Engineer: The site on HisH, a subunit of Escherichia coli imidazole glycerol phosphate synthase, mixes aromatic rings and a methionine with charged arginines. A binder has to cover greasy surface while leaving polar groups access to water or a partner.

The target is: MNVVILDTGCANLNSVKSAIARHGYEPKVSRDPDVVLLADKLFLPGVGTAQAAMDQVRERELFDLIKACTQPVLGICLGMQLLGRRSEESNGVDLLGIIDEDVPKMTDFGLPLPHMGWNRVYPQAGNRLFQGIEDGAYFYFVHSYAMPVNPWTIAQCNYGEPFTAAVQKDNFYGVQFHPERSGAAGAKLLKNFLEM

The starting minibinder, 93 residues long, is: LLTIDEFIEKLKASDDFTDSQKQKVVDVLGAVKDNPDAKELFNNAMEADDEGRDDDKFAYADDAIEKLKDLFEPDDFYEGMGLINRHFYLLNQ

Co-folded model of the target and the binder:
């Protein structure tokens, strides 16, 4: 099975690579269209700012490539947000537009931002990504922007108000948390994605 | 570079945490200090934090904590973990 991590120029890939390797897969980091389109599973990583990530996506000519993918794709943290329409970061950043939903700054309800730490996630019943993961399982979060609950939401989390912890549209999946840093629940989610 | 004891001392002096929150962190880090393998991993996380190596920090911290999670109720453990991470964050501002 060919597992690819899209080479968006993103730093901090070692944790994701190690988490995939613990499931017995050897991921390739690539931006070559032939490698990416022939992958059985694709990871869309992201750390840092939406502006920097989208600048790299455009400079590396990855915009149309990502949208052309028909295999399962998993966006992680910022990579999930990139699936949306527009982020409020940096006075607005146009994103990939795969999910027709914006990514606003989270509302401050007297809770500190970034939302940092372990929090309970509540999946919708029957979604393959969360198979064998119980309601309220803990996942690790670190973010200040979040996609609101929307028609493509497959899991919710609460931090002052509900937000989208995971999303799916067609073959595109996204998780706001870091499954590679979420212990047994995160490992189970990654296994579910890799084996779907 | 802070020792675990110095990390705890700064937490106790902080106004950003309640007494209950401080006690939860102290309980988790006390268990870390009592387990030589967890202690070494957590010290490596602190070194990585000091050097700005976030991937290494999280990997070491996760491994240290996995050795101890069965000593605590899940909600207390995860709250303590999150509070430790926020204390790191606030110290680095």

How do they meet?

Analyst: Every structure and outcome here is computed rather than measured. On the binder's fifth helix, Asp75 pairs with target Arg120, Tyr78 and Met81 lie against Trp118, and Asn85, Arg86 and Tyr89 meet the stretch from Pro112 to Met116. On the fourth helix, Asp55 touches target Asn12 and Phe58 rests on Arg181.

Engineer: Is the G52D variant predicted to be the better binder?

Analyst: No, it is predicted to be comparable, so the start remains the running best. Neither residue at this loop position holds a target contact, although binder Asp55 picks up target Asn14 and Ser15.

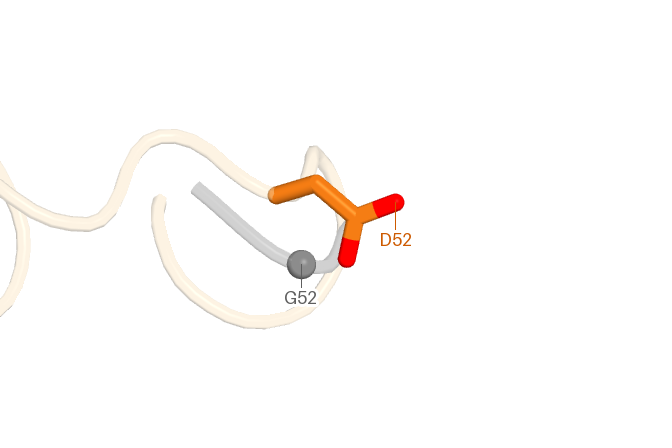
G52D has no target residue near enough to draw; close-ups show old side chains in gray, new ones in orange and target residues in blue. Dashes in these pictures mark polar contacts in a single prediction; some don't hold up in repeat predictions, and the text doesn't count them.

Engineer: Is binding impaired by F58W, D62Q and Y78L?

Analyst: Yes, predicted binding is severely impaired. Phe58 originally leans on target Arg181, Asp62 grazes Trp118 and Arg181, and Tyr78 lies against Trp118 and Tyr138. The variant cannot be placed reliably, and no single change can be blamed.

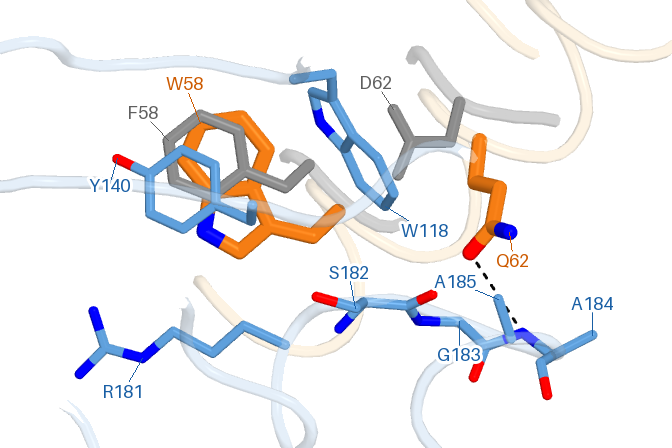
D62Q and F58W near target Trp118, Tyr140 and Arg181, with the old binder overlaid on the new pose.

Engineer: I'm deciding whether to order the variant with D75V, Y78M and M81I. Does it bind better or worse?

Analyst: Far worse, by prediction, with no dependable pose. Valine cannot reproduce Asp75's salt bridge to target Arg120 or its side-chain hydrogen bonding, and the other changes reshape residues lying on Trp118. Any of these could contribute.

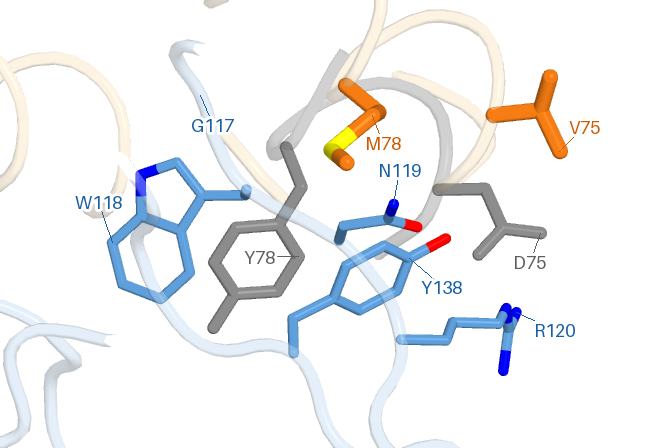
Y78M and D75V beside target Trp118, Arg120 and Tyr138.

Engineer: Is Y78I alone an upgrade?

Analyst: No, it is a large predicted downgrade, and the binder's placement becomes uncertain. Short, branched isoleucine probably cannot span target Trp118 and Tyr138 as the broad tyrosine ring does.

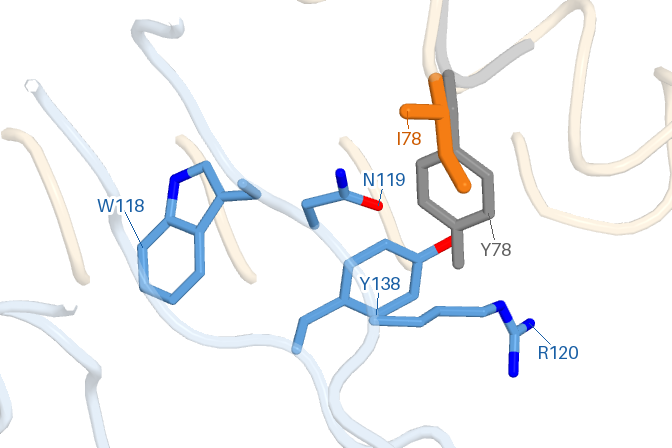
Y78I near target Trp118 and Tyr138, with the old binder overlaid on the new pose.

Engineer: Would Q23E, D37E and D62G be a step backward?

Analyst: No, they are a predicted step forward and become the running best. Positions 23 and 37, in the second and third helices, make no lasting target contact. Asp62's faint touch on target Trp118 and Arg181 disappears, while binder Ile65 gains Trp118, Phe58 gains Tyr140 and Tyr89 loses Pro114. Removing a poorly paired charge may let the fourth helix settle, but that change is not isolated.

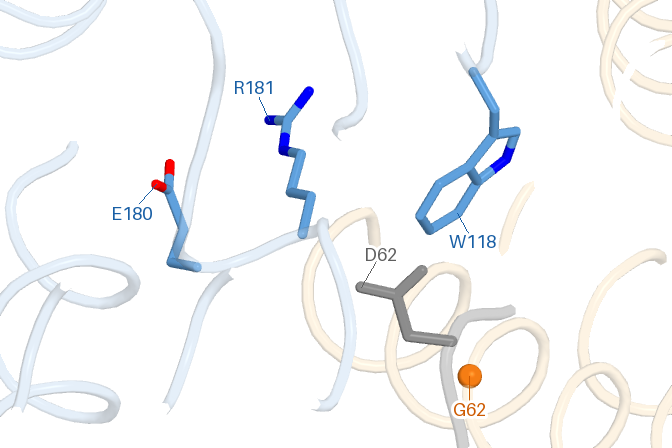
D62G beside target Trp118, Glu180 and Arg181.

Engineer: Do D54E, D55H and I65L bring a gain of affinity?

Analyst: No, computed affinity falls sharply. Glu54 gains a salt bridge to target Arg181 and His55 keeps Ser15, but Leu65 loses Trp118, and binder Asn85 loses its hydrogen bond to Tyr140. Those losses may outweigh the new charge pair.

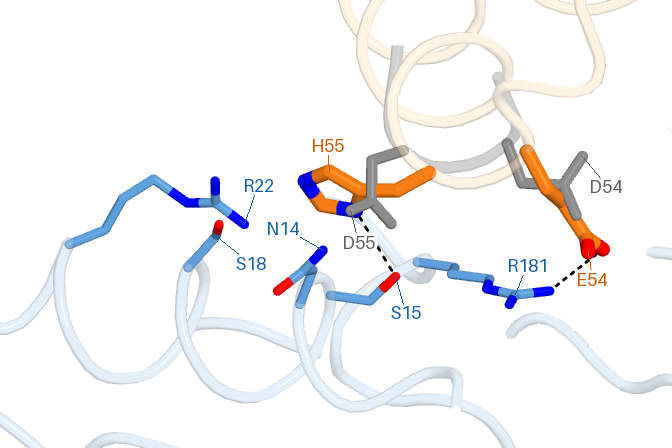
D55H and D54E near target Ser15 and Arg181.

Engineer: Is the F58I variant predicted to be the better binder?

Analyst: No, predicted worse. Isoleucine still touches target Tyr140 and Arg181, but binder Ile65 leaves Trp118 and Asp55 trades Ser15 for Asn12. The smaller side chain may shift the fourth helix.

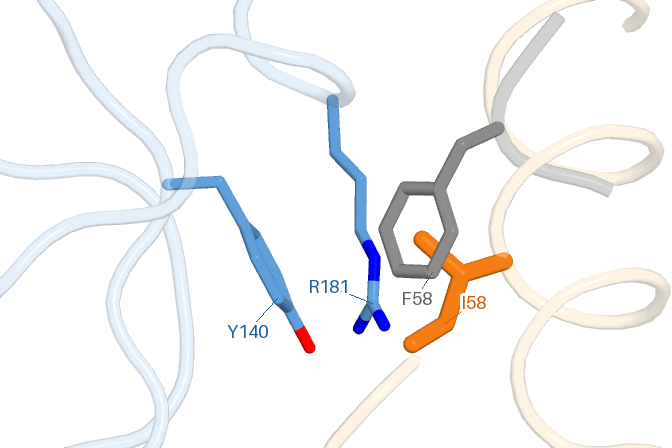
F58I beside target Tyr140 and Arg181.

Engineer: Is binding impaired by R86K?

Analyst: Yes, heavily in the prediction, which finds no trustworthy pose. Arg86 rests on target Pro112 and hydrogen-bonds to the Pro114 backbone. Lysine keeps the charge, so arginine's flat, hydrogen-bonding guanidinium group is probably what matters.

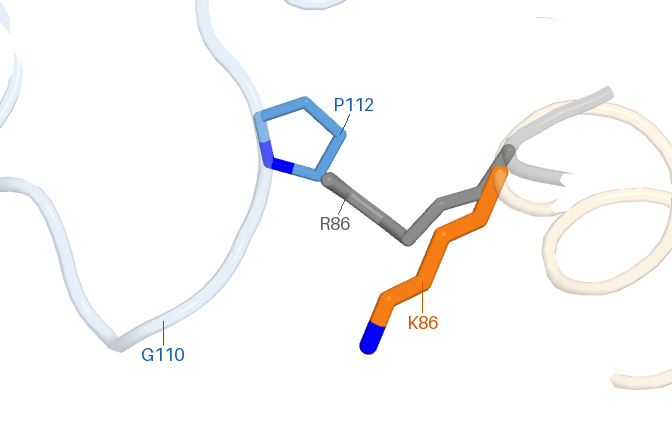
R86K near target Gly110 and Pro112, with the old binder overlaid on the new pose.

Engineer: If I order K10E, G30A and K33E together, should I expect better or worse binding?

Analyst: Neither; expect about the same, so they are not kept. These positions in the first two helices stay off the target. Binder Asn85 and Arg86 gain some packing, without evident benefit.

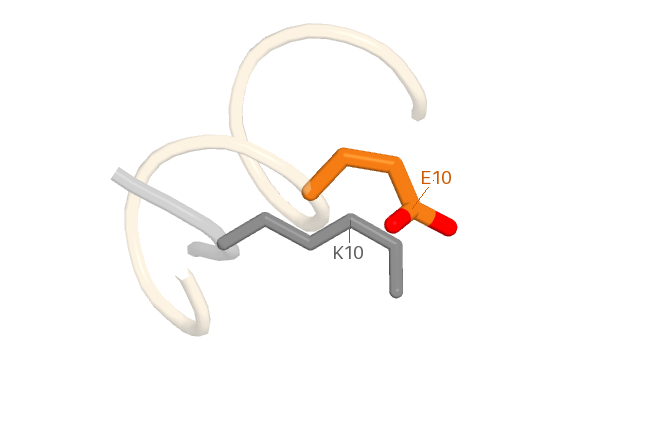
K10E, with no target residue close enough to draw.

Engineer: Is Y89W an upgrade over the running best?

Analyst: Yes, a predicted upgrade, and it is carried forward. Tyr89 reaches only target Met116 here, whereas tryptophan covers Pro114 too. Its larger ring plausibly suits this nonpolar patch. Binder Arg86 also gains packing against Met116, and Asn85 against Tyr140.

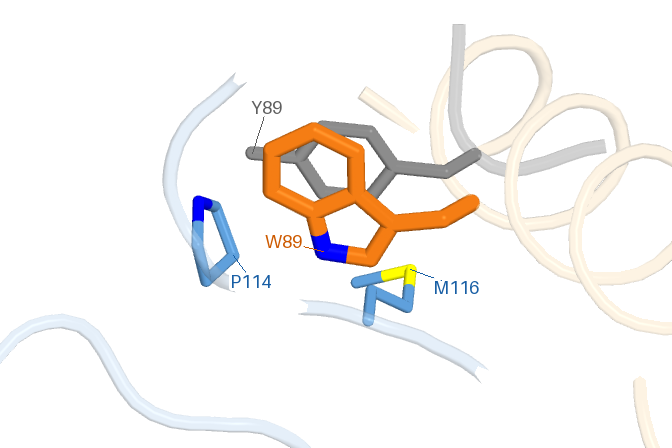
Y89W beside target Pro114 and Met116.

Engineer: Would R53F be a step backward?

Analyst: Yes, modelled binding worsens. Loop residue Arg53 has no regular partner, while phenylalanine reaches target Met116. However, binder Phe58 loses Tyr140 and Asp55 shifts from Ser15 toward Arg181, so the new contact may pull the fourth helix out of position.

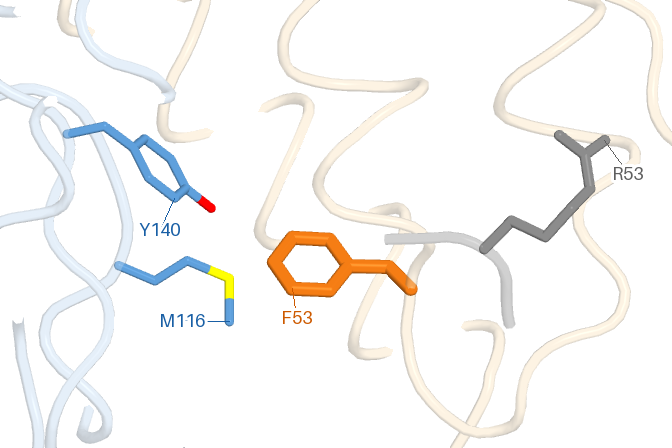
R53F near target Met116 and Tyr140, with the old binder overlaid on the new pose.

Engineer: Do D16K, D54E and W89Y raise affinity?

Analyst: No, they reduce predicted affinity. Loop position 16 stays clear of the interface, Glu54 forms a salt bridge with target Arg181, and Tyr89 gives up Pro114. The lost proline contact is a plausible cause, though this step cannot separate the changes.

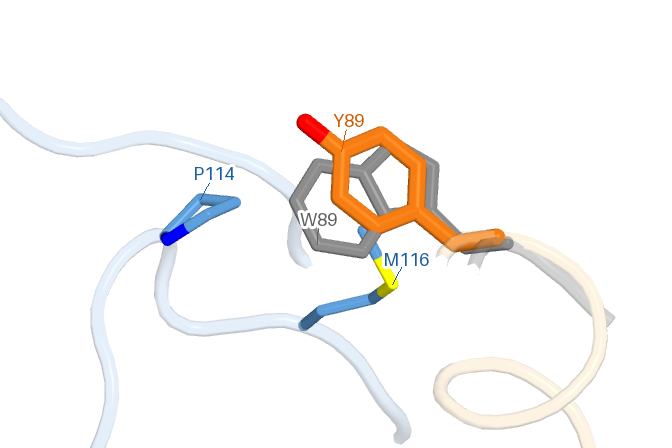
W89Y beside target Pro114 and Met116.

Engineer: Is the variant with D55Q, Y78M and G82L predicted to be the better binder?

Analyst: No, predicted far worse, with no reliable placement. In the running best, Asp55 hydrogen-bonds to the backbone of target Ser15, Tyr78 covers Trp118 and Tyr138, and Gly82 skims Met116, Gly117 and Trp118. Leucine may crowd that close approach, but losing the tyrosine ring could be enough by itself.

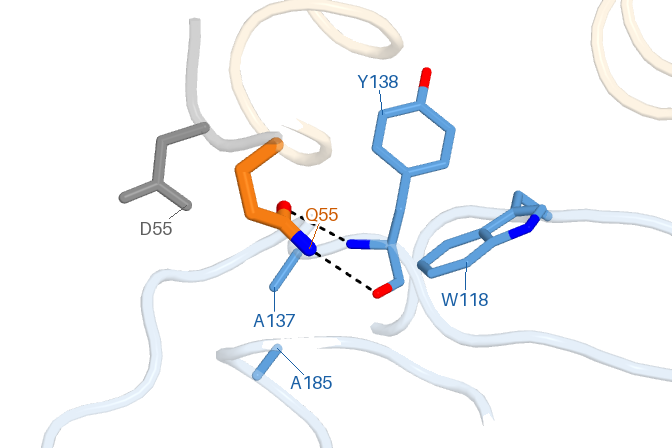
D55Q near target Trp118 and Tyr138, with the old binder overlaid on the new pose.

Engineer: Is binding impaired by F58I and A61L together?

Analyst: Not at all; predicted binding is enhanced, and this becomes the running best. Ile58 retains target Tyr140 and Arg181, while Leu61, on the same helix, reaches Trp118, which alanine does not. Since F58I alone is unfavorable in an earlier background, leucine's nonpolar contact with the ring probably supplies the gain.

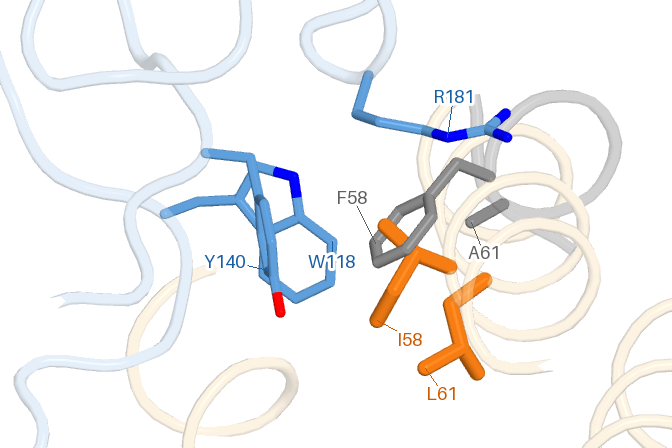
F58I and A61L beside target Trp118, Tyr140 and Arg181.

Engineer: Suppose I order D55Y, M81V and W89L. Does that variant bind better or worse than the running best?

Analyst: Much worse in the prediction, and its pose is uncertain. The changes replace Asp55, which hydrogen-bonds to target Asn12 and Ser15, and shrink the side chains covering Trp118, Pro114 and Met116. Lost polar pairing and thinner packing could both matter.

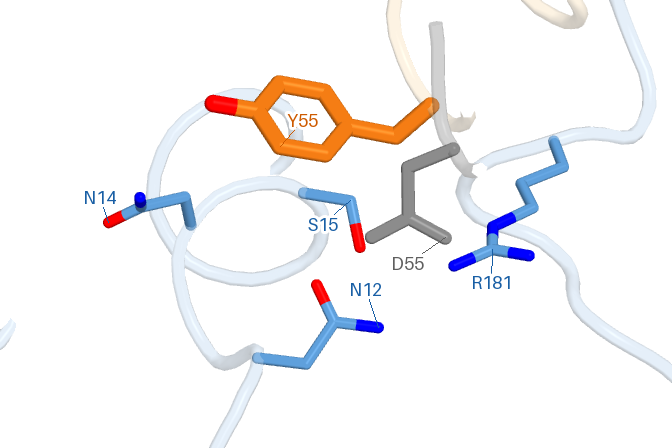
D55Y near target Asn12, Ser15 and Arg181.

Engineer: Are D49S, G62N and N85A an upgrade?

Analyst: Yes, a predicted upgrade, and all three are kept. Position 49, in the third helix, stays off the target. Unlike glycine, Asn62 lies against target Trp118 and hydrogen-bonds to it and to the Arg181 backbone. Ala85 trades a hydrogen bond to Tyr140 for contact with Met116. A neutral amide and a small nonpolar group plausibly suit these spots, though their contributions are not separated.

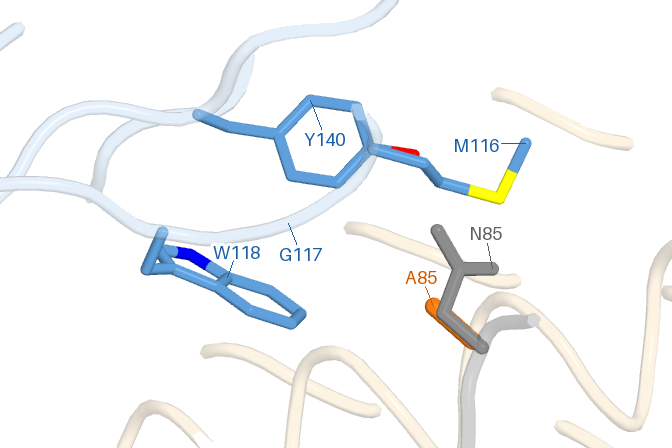
N85A beside target Met116, Trp118 and Tyr140.

Engineer: Would D54E alone be a step backward?

Analyst: No, in the prediction it is more like standing still, and it is not kept. Asp54 has no regular target partner here, and the longer glutamate only brushes Tyr140 and Arg181, probably too lightly to help.

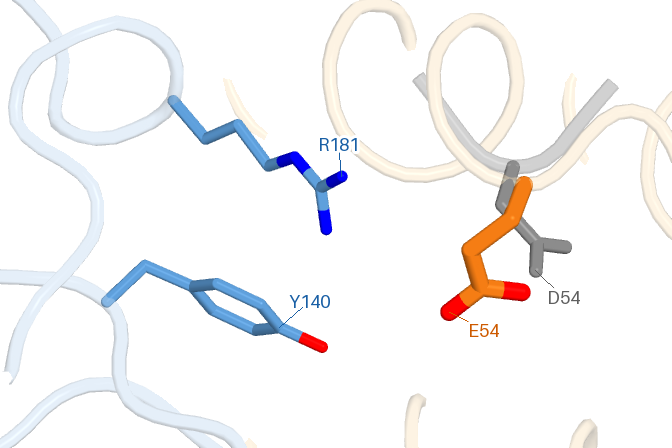
D54E near target Tyr140 and Arg181.

Engineer: Is W89Y alone a gain-of-affinity change?

Analyst: No, computed affinity is about unchanged, so Trp89 stays. Here tyrosine reaches both target Pro114 and Met116, as tryptophan does, which may explain why the smaller ring suffices in this background.

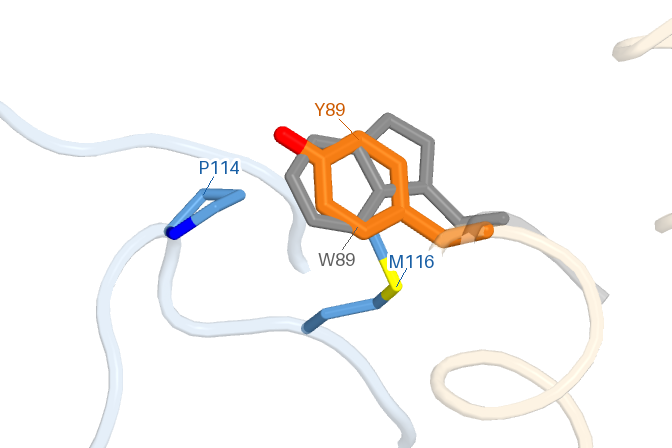
W89Y beside target Pro114 and Met116.

Engineer: Which design comes out best overall?

Analyst: The one carrying Q23E, D37E, D49S, F58I, A61L, D62N, N85A and Y89W relative to the start. It is predicted to bind far better than the start, with a confidently modelled interface.

Its sequence is: LLTIDEFIEKLKASDDFTDSQKEKVVDVLGAVKDNPEAKELFNNAMEASDEGRDDDKIAYLNDAIEKLKDLFEPDDFYEGMGLIARHFWLLNQ

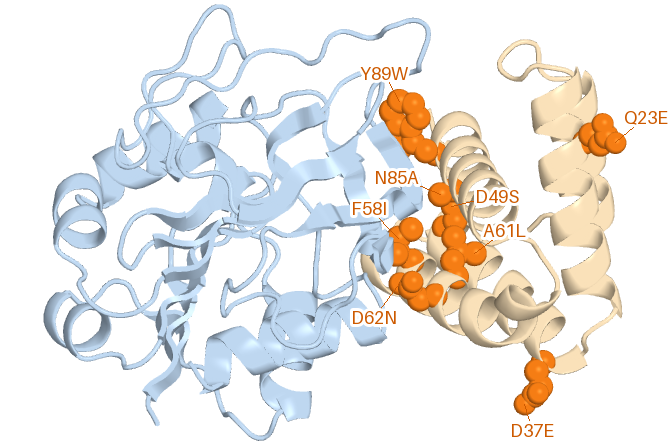
The whole final complex, with the target pale blue, the binder pale orange and side chains that differ from the start as orange spheres.

Engineer: What does this target want from a binder?

Analyst: The predictions favor two helices enclosing target Trp118, with an aromatic ring at binder position 78 and nonpolar Leu61, Ile65 and Met81 around it. Binder Ile58 covers target Tyr140 and Arg181, Ala85 meets Met116, and position 89 does best with an aromatic ring reaching both Pro114 and Met116. The favored polar residues have specific target partners: Asp75 with Arg120 and Tyr138, Arg86 with the Pro114 backbone, Asn62 with Trp118 and the Arg181 backbone, and Asp55 with Asn12, Ser15 and Arg181.

The predictions disfavor aliphatic replacements for Tyr78, lysine at 86, phenylalanine at loop position 53, and isoleucine at 58 without Leu61. They also suggest that a new contact at the edge is seldom worth loosening the packing already in place.